A protein surface that mixes charged and oily side chains poses a double problem: a binder must cover the nonpolar groups without stranding the charges beside them, which lose water as the interface closes. The site here, on a mycobacterial haemophore haem-binding domain-containing protein, combined helices bearing arginine, isoleucine and methionine with a loop containing proline and tyrosine.

Target sequence: MRRGMFGVPLLATTVLMSLINAPMAAAGDNDCALLLPAADQLEAVFNEIAPRGTPPWVAAQVRAPLSPLHNLSSPPGIDLRIRSNMVASQIDNGDPYRPATPERLASDLAKARDLLVAVREWCAP

Starting design, an 87-residue minibinder: MKKKELKKLLDEYIDKALNAKTREEKRKIYKEFVEKGKEITGFDEDSVENAADYVRFAVQKLGPKEVKKEYKKIVKQFERILGVKLD

All structures, gains and losses described here were computational estimates, not measurements. Each mutant was made from the current lead, the best design up to that point.

## Mutant 1: Q77R

Q77R, in binder helix 4, was predicted to disfavor binding. Gln77 had only grazed the target's Ile78, and the mutant could not be placed reliably, so the contacts left the loss unexplained.

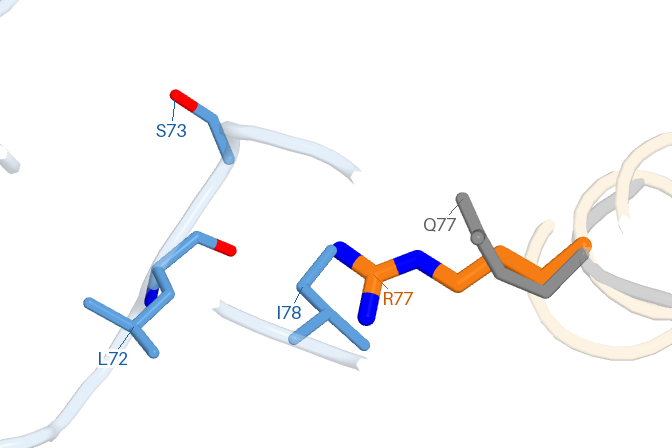
Q77R overlaid on the earlier pose, with the old side chain gray, the new one orange, and target Leu72, Ser73 and Ile78 blue. Here and below, any dashes link polar atoms that lie close in one sampled model; only those that persist from model to model count as bonds in the text.

## Mutant 2: D53E/Y54V

Against the current lead, D53E/Y54V sharply lowered predicted affinity. In binder helix 3, Asp53 had formed a salt bridge with target Arg83, while Tyr54 covered target Ile78 and Ile82. No dependable pose emerged. A longer acid may have fitted poorly, or valine may have left the isoleucines exposed.

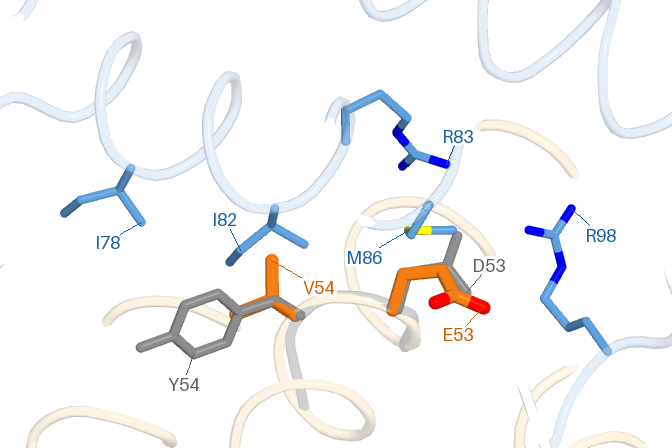
D53E/Y54V overlaid on the earlier pose near target Ile78, Ile82 and Arg83.

## Mutant 3: R23T/F57I

For R23T/F57I, the computed verdict was a loss. Arg23, in binder helix 2, had hydrogen-bonded to the backbone of target Asp95, and Phe57, in helix 3, had rested against target Ile82 and Asn85. Either smaller replacement might have fallen short of its partners, though the mutant's placement was uncertain.

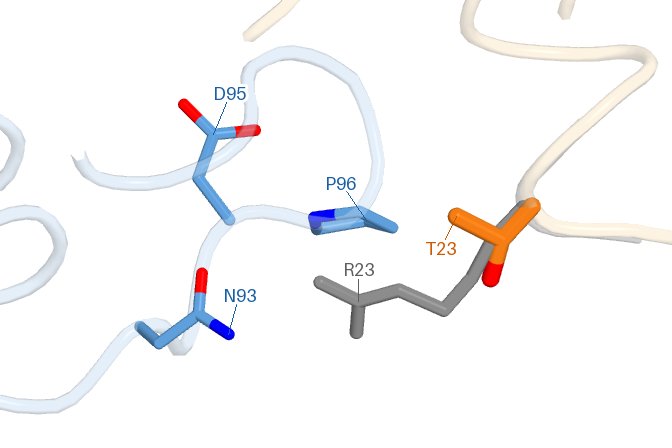
R23T overlaid on the earlier pose near target Asn93, Asp95 and Pro96.

## Mutant 4: A17L/R56K

A17L/R56K, in binder helices 1 and 3, was predicted to favor binding strongly and became the current lead. Leu17 lay against target Tyr97, which alanine had hardly reached. Lys56 kept arginine's contact with that ring and its salt bridge to target Asp95, without the close approach to positively charged target Arg98. That arginine gained bonds to binder Tyr30 and Asp53, although binder Arg23 lost its hydrogen bond. Better ring coverage and less repulsion were both plausible causes, but neither mutation was tested alone.

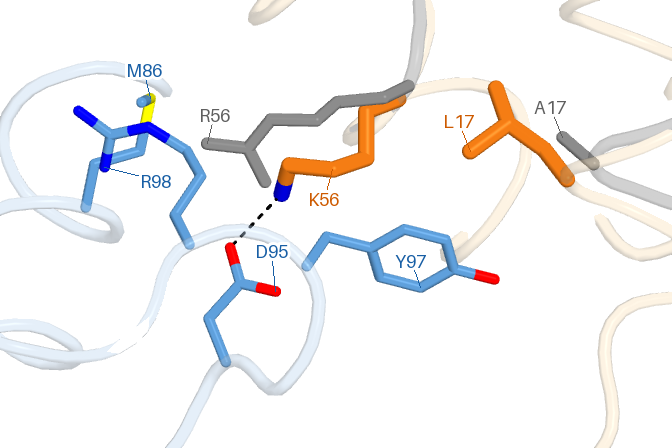
A17L/R56K with target Met86, Asp95, Tyr97 and Arg98.

## Mutant 5: K56F/F57I

Relative to the new lead, K56F/F57I greatly reduced modelled affinity, and no convincing complex formed. Phenylalanine could not replace the salt bridge from binder Lys56 to target Asp95, and isoleucine removed the ring beside target Ile82. Either could have been costly.

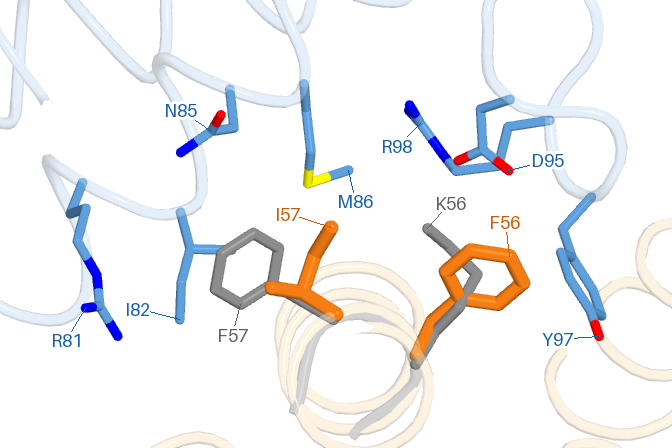
K56F/F57I overlaid on the earlier pose near target Ile82, Asn85, Asp95 and Tyr97.

## Mutant 6: L17R/Y54I

The prediction for L17R/Y54I was a large loss. Binder Leu17 had covered target Tyr97, and binder Tyr54 the target's Ile78 and Ile82. Adding a charge at one patch and shortening the side chain at the other may have spoiled this packing, but the new contacts were unresolved.

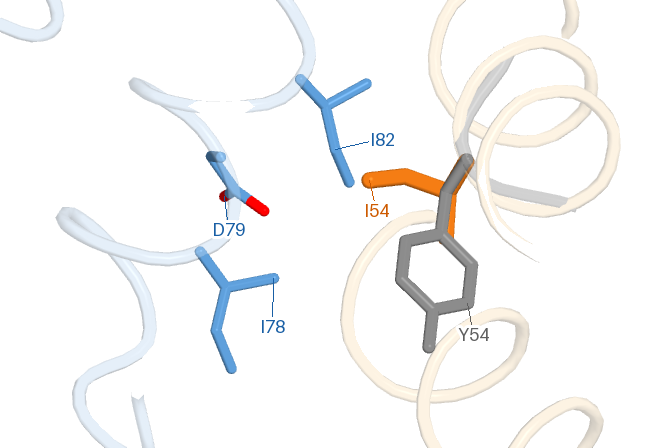
Y54I overlaid on the earlier pose near target Ile78, Asp79 and Ile82.

## Mutant 7: R27W/K61F

R27W/K61F, in binder helices 2 and 3, was predicted to disfavor binding strongly. Arg27 had leaned on target Pro99, while Lys61 sat near the like charge of target Arg81. Any relief from repulsion was apparently outweighed, perhaps by aromatic bulk, though no reliable pose showed how.

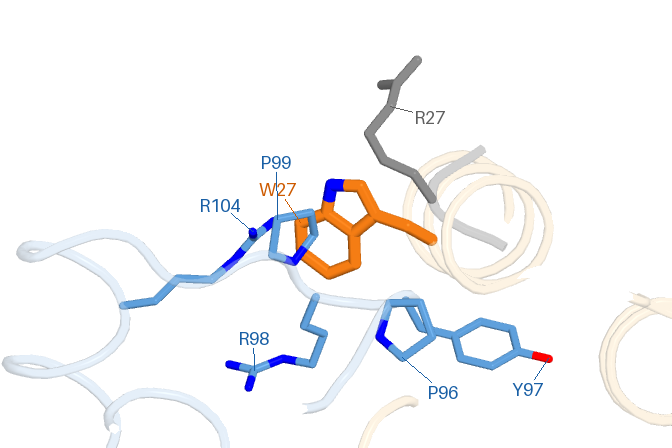
R27W overlaid on the earlier pose near target Tyr97, Arg98 and Pro99.

## Mutant 8: D53W/I81N

Compared with the current lead, D53W/I81N cut expected affinity steeply. Binder Asp53 had bridged target Arg83 and Arg98, whereas Ile81, in helix 4, only brushed target Asp79. Losing the acid seemed the likelier cause, but the mutations came together and the structure was uncertain.

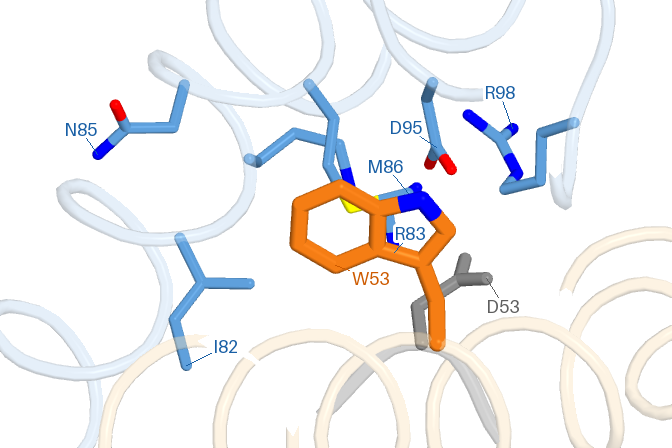
D53W overlaid on the earlier pose near target Arg83, Met86 and Arg98.

## Mutant 9: Y30R

Y30R came out as a large predicted loss. Tyr30, in binder helix 2, had nestled against target Tyr97 and Arg98 and hydrogen-bonded to the latter. The mutant found no trustworthy pose, plausibly because it traded that ring for a positive charge facing another.

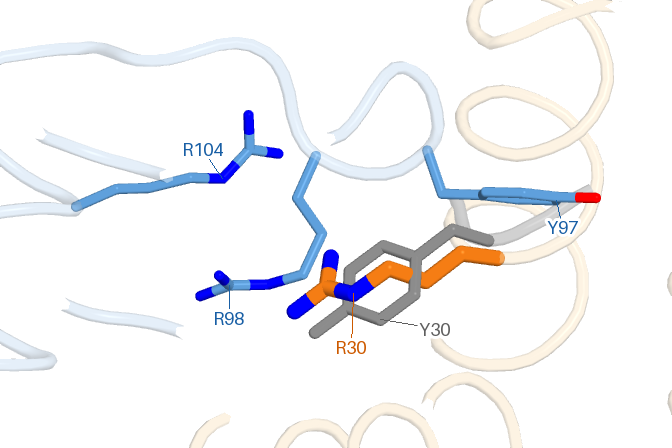
Y30R overlaid on the earlier pose near target Tyr97, Arg98 and Arg104.

## Mutant 10: F57Y

F57Y, in binder helix 3, was predicted to favor binding and was carried forward. The binder shifted, and Tyr57 had no persistent partner where phenylalanine had met target Ile82 and Asn85. Binder Asp46 gained a salt bridge and a backbone hydrogen bond with target Arg83, while binder Asp53 lost both its salt bridges. The added hydroxyl's benefit was therefore not explained by any direct contact.

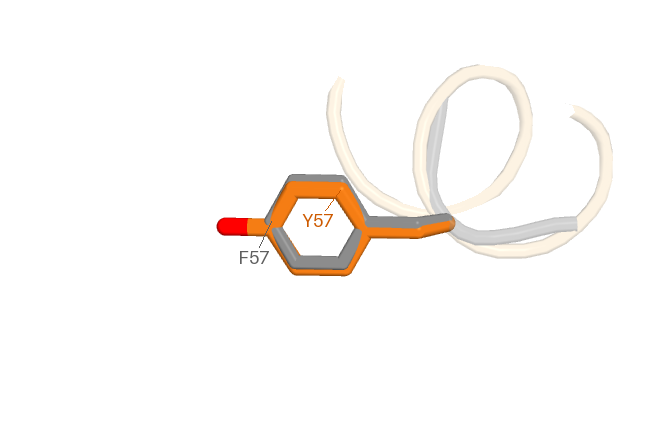
F57Y with the old binder overlaid on the new pose and no target residue near enough to draw.

## Mutant 11: D46S/I81W

With that lead as the baseline, D46S/I81W greatly lowered predicted affinity. Asp46, in binder helix 3, had paired with target Arg83 and Lys111; serine scarcely reached the lysine. Binder Ile81 had met target Ile82, whereas tryptophan only skimmed target Asp79. The pose moved, and binder Glu49 lost its bridges to target Arg83 and Arg98. Poorer charge pairing and lost packing may both have contributed.

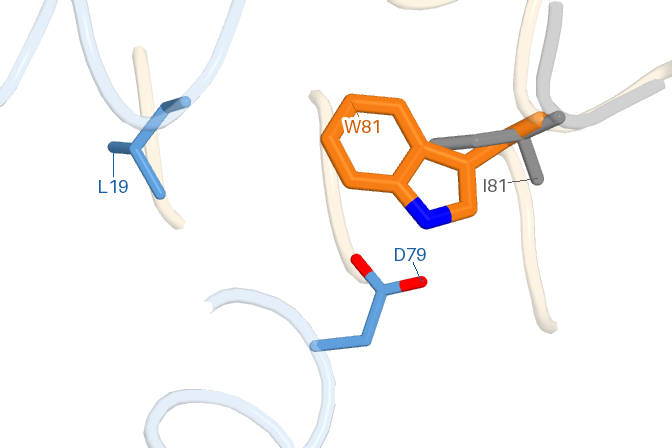
I81W near target Leu19 and Asp79, with the old binder overlaid on the new pose.

## Mutant 12: D46E/E49Q

The computed verdict on D46E/E49Q was a heavy loss. Both acids in binder helix 3 had engaged target Arg83, with Asp46 also reaching target Lys111 and Glu49 target Arg98. Although conservative, the mutations lengthened one acid and neutralized the other, possibly disrupting this network. The resulting arrangement was unclear.

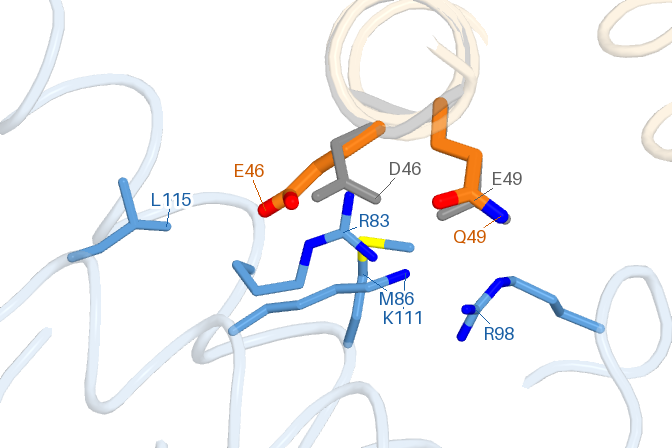
D46E/E49Q overlaid on the earlier pose near target Arg83, Arg98 and Lys111.

## Mutant 13: K61E

K61E, in binder helix 3, was predicted to disfavor binding. Lys61 had no lasting contact in the current lead, and glutamate formed a salt bridge with target Arg81. However, the binder moved: its Asp53 regained target Arg83 and Arg98 but approached the like charge of target Asp108, and its Asp46 released target Arg83. The rearrangement may have cost more than the new bridge supplied.

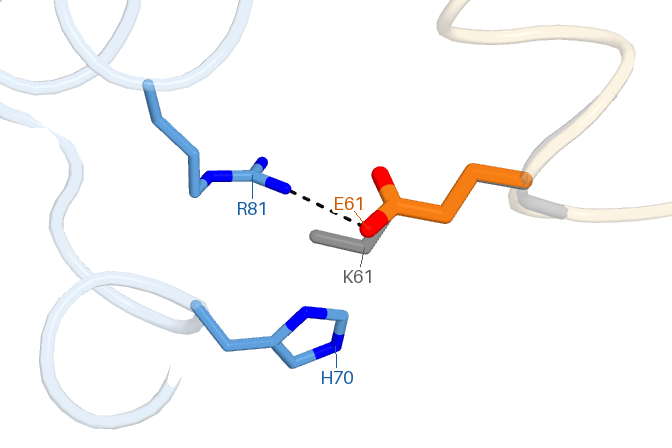
K61E near target His70 and Arg81, with the old binder overlaid on the new pose.

## Mutant 14: K26M

Against the current lead, K26M sharply reduced computed affinity. Lys26, in binder helix 2, had lain along target Pro96 and Tyr97. Methionine could in principle pack similarly, so these contacts did not explain why the mutant lacked a credible pose.

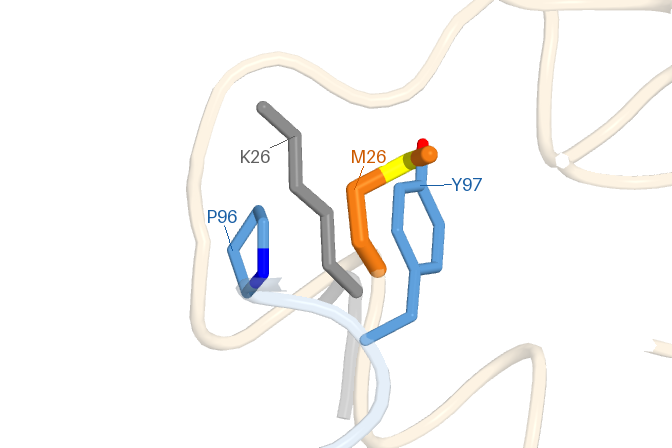
K26M overlaid on the earlier pose near target Pro96 and Tyr97.

## Mutant 15: A58N/K61E

A58N/K61E registered a predicted gain and became the current lead. Neither helix 3 position had held a steady contact. Now Glu61 paired with target Arg81, and Asn58 lightly touched target Ile82. The pose shifted, with binder Asp53 taking over the bridge to target Arg83 from binder Asp46. Since K61E alone had lost against the same lead, A58N made the difference in this pairing, perhaps by altering how the helix sat. Its own faint contact explained little.

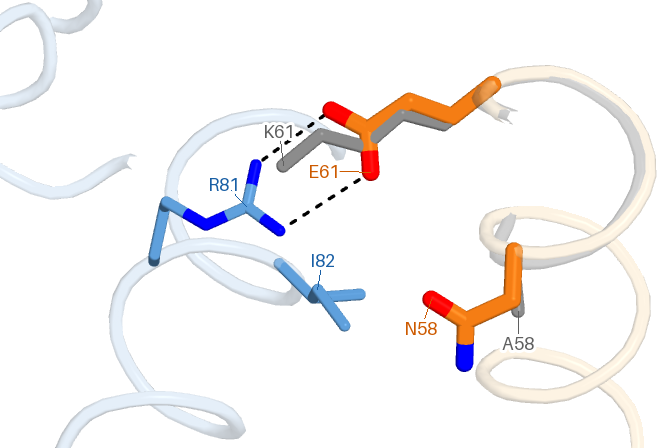
A58N/K61E near target Arg81 and Ile82, with the old binder overlaid on the new pose.

## Mutant 16: L17V/R80S

L17V/R80S, in binder helices 1 and 4, was predicted to disfavor binding strongly. Val17 still touched target Tyr97 but lacked the backbone hydrogen bond seen with leucine. Ser80 gave up arginine's salt bridge to target Asp79 and its contact with target Pro75. The shorter side chains probably weakened two separate parts of the interface.

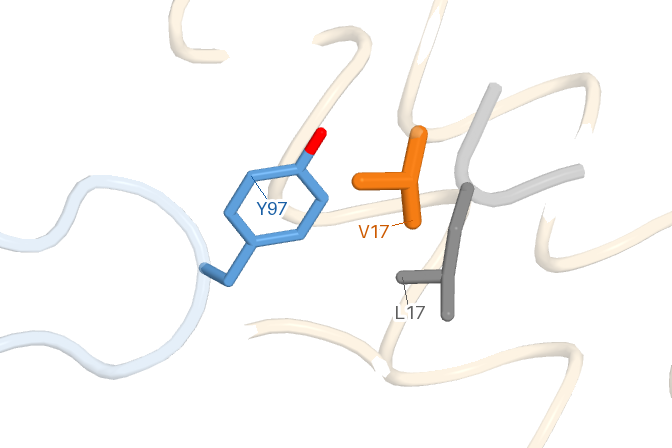
L17V beside target Tyr97.

## Mutant 17: D53S/K56H

Relative to the current lead, D53S/K56H lowered modelled affinity. Binder Ser53 still met target Met86 but lost the salt bridges to target Arg83 and Arg98. Binder His56 stayed against target Tyr97 and offered target Asp95 a hydrogen bond in place of an ion pair. New hydrogen bonds from binder Arg23 and Arg27 to the target backbone apparently did not compensate.

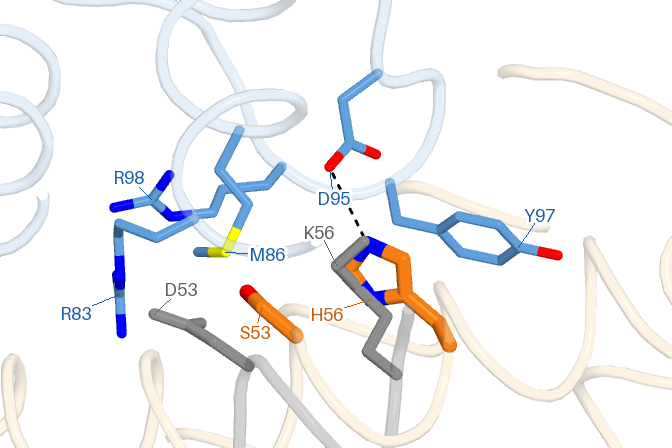
D53S/K56H with target Arg83, Met86, Asp95, Tyr97 and Arg98.

## Mutant 18: Y57I

For Y57I, the predicted verdict was a loss. In the current lead, binder Tyr57 lay across target Ile82, Asn85 and Met86 and hydrogen-bonded to the asparagine. Isoleucine retained only the nonpolar partners, suggesting that tyrosine's reach and polar tip mattered in this pose.

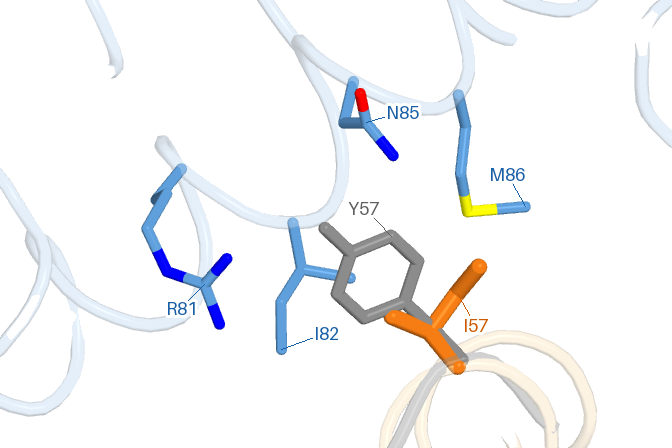
Y57I with target Arg81, Ile82, Asn85 and Met86.

## What the predictions favored

The best design was mutant 15, carrying A17L/R56K/F57Y/A58N/K61E. It was predicted to bind far better than the start, with a confidently modelled interface.

Final sequence: MKKKELKKLLDEYIDKLLNAKTREEKRKIYKEFVEKGKEITGFDEDSVENAADYVKYNVQELGPKEVKKEYKKIVKQFERILGVKLD

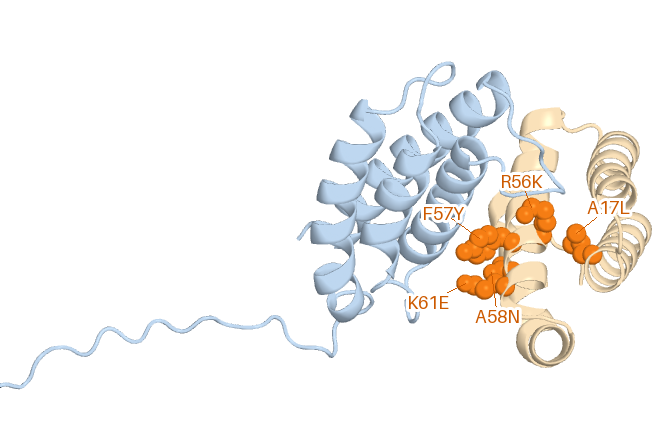
The final complex, with the target pale blue, the binder pale orange and side chains that differ from the start as orange spheres.

The predictions favored a binder whose helix 3 matched the target's charges: Asp46 for target Lys111, Asp53 for target Arg83 and Arg98, and Lys56 for target Asp95. Binder Glu61 suited target Arg81, but gave a gain only alongside Asn58. On the same helix, Tyr54 and Tyr57 supplied aromatic cover for target Ile82. Binder Leu17, Lys26, Arg27 and Tyr30 enclosed the target loop from Pro96 to Pro99, while binder Arg80 paired with target Asp79.

Changes to avoid included removing or lengthening the helix 3 acids, replacing the interface aromatics with branched aliphatic residues or arginine, and exchanging binder Lys26 for methionine. Much of this rested on paired mutations; the clearest single-position preferences in the binder were lysine at 26, tyrosine at 30 and 57, and glutamine over arginine at 77.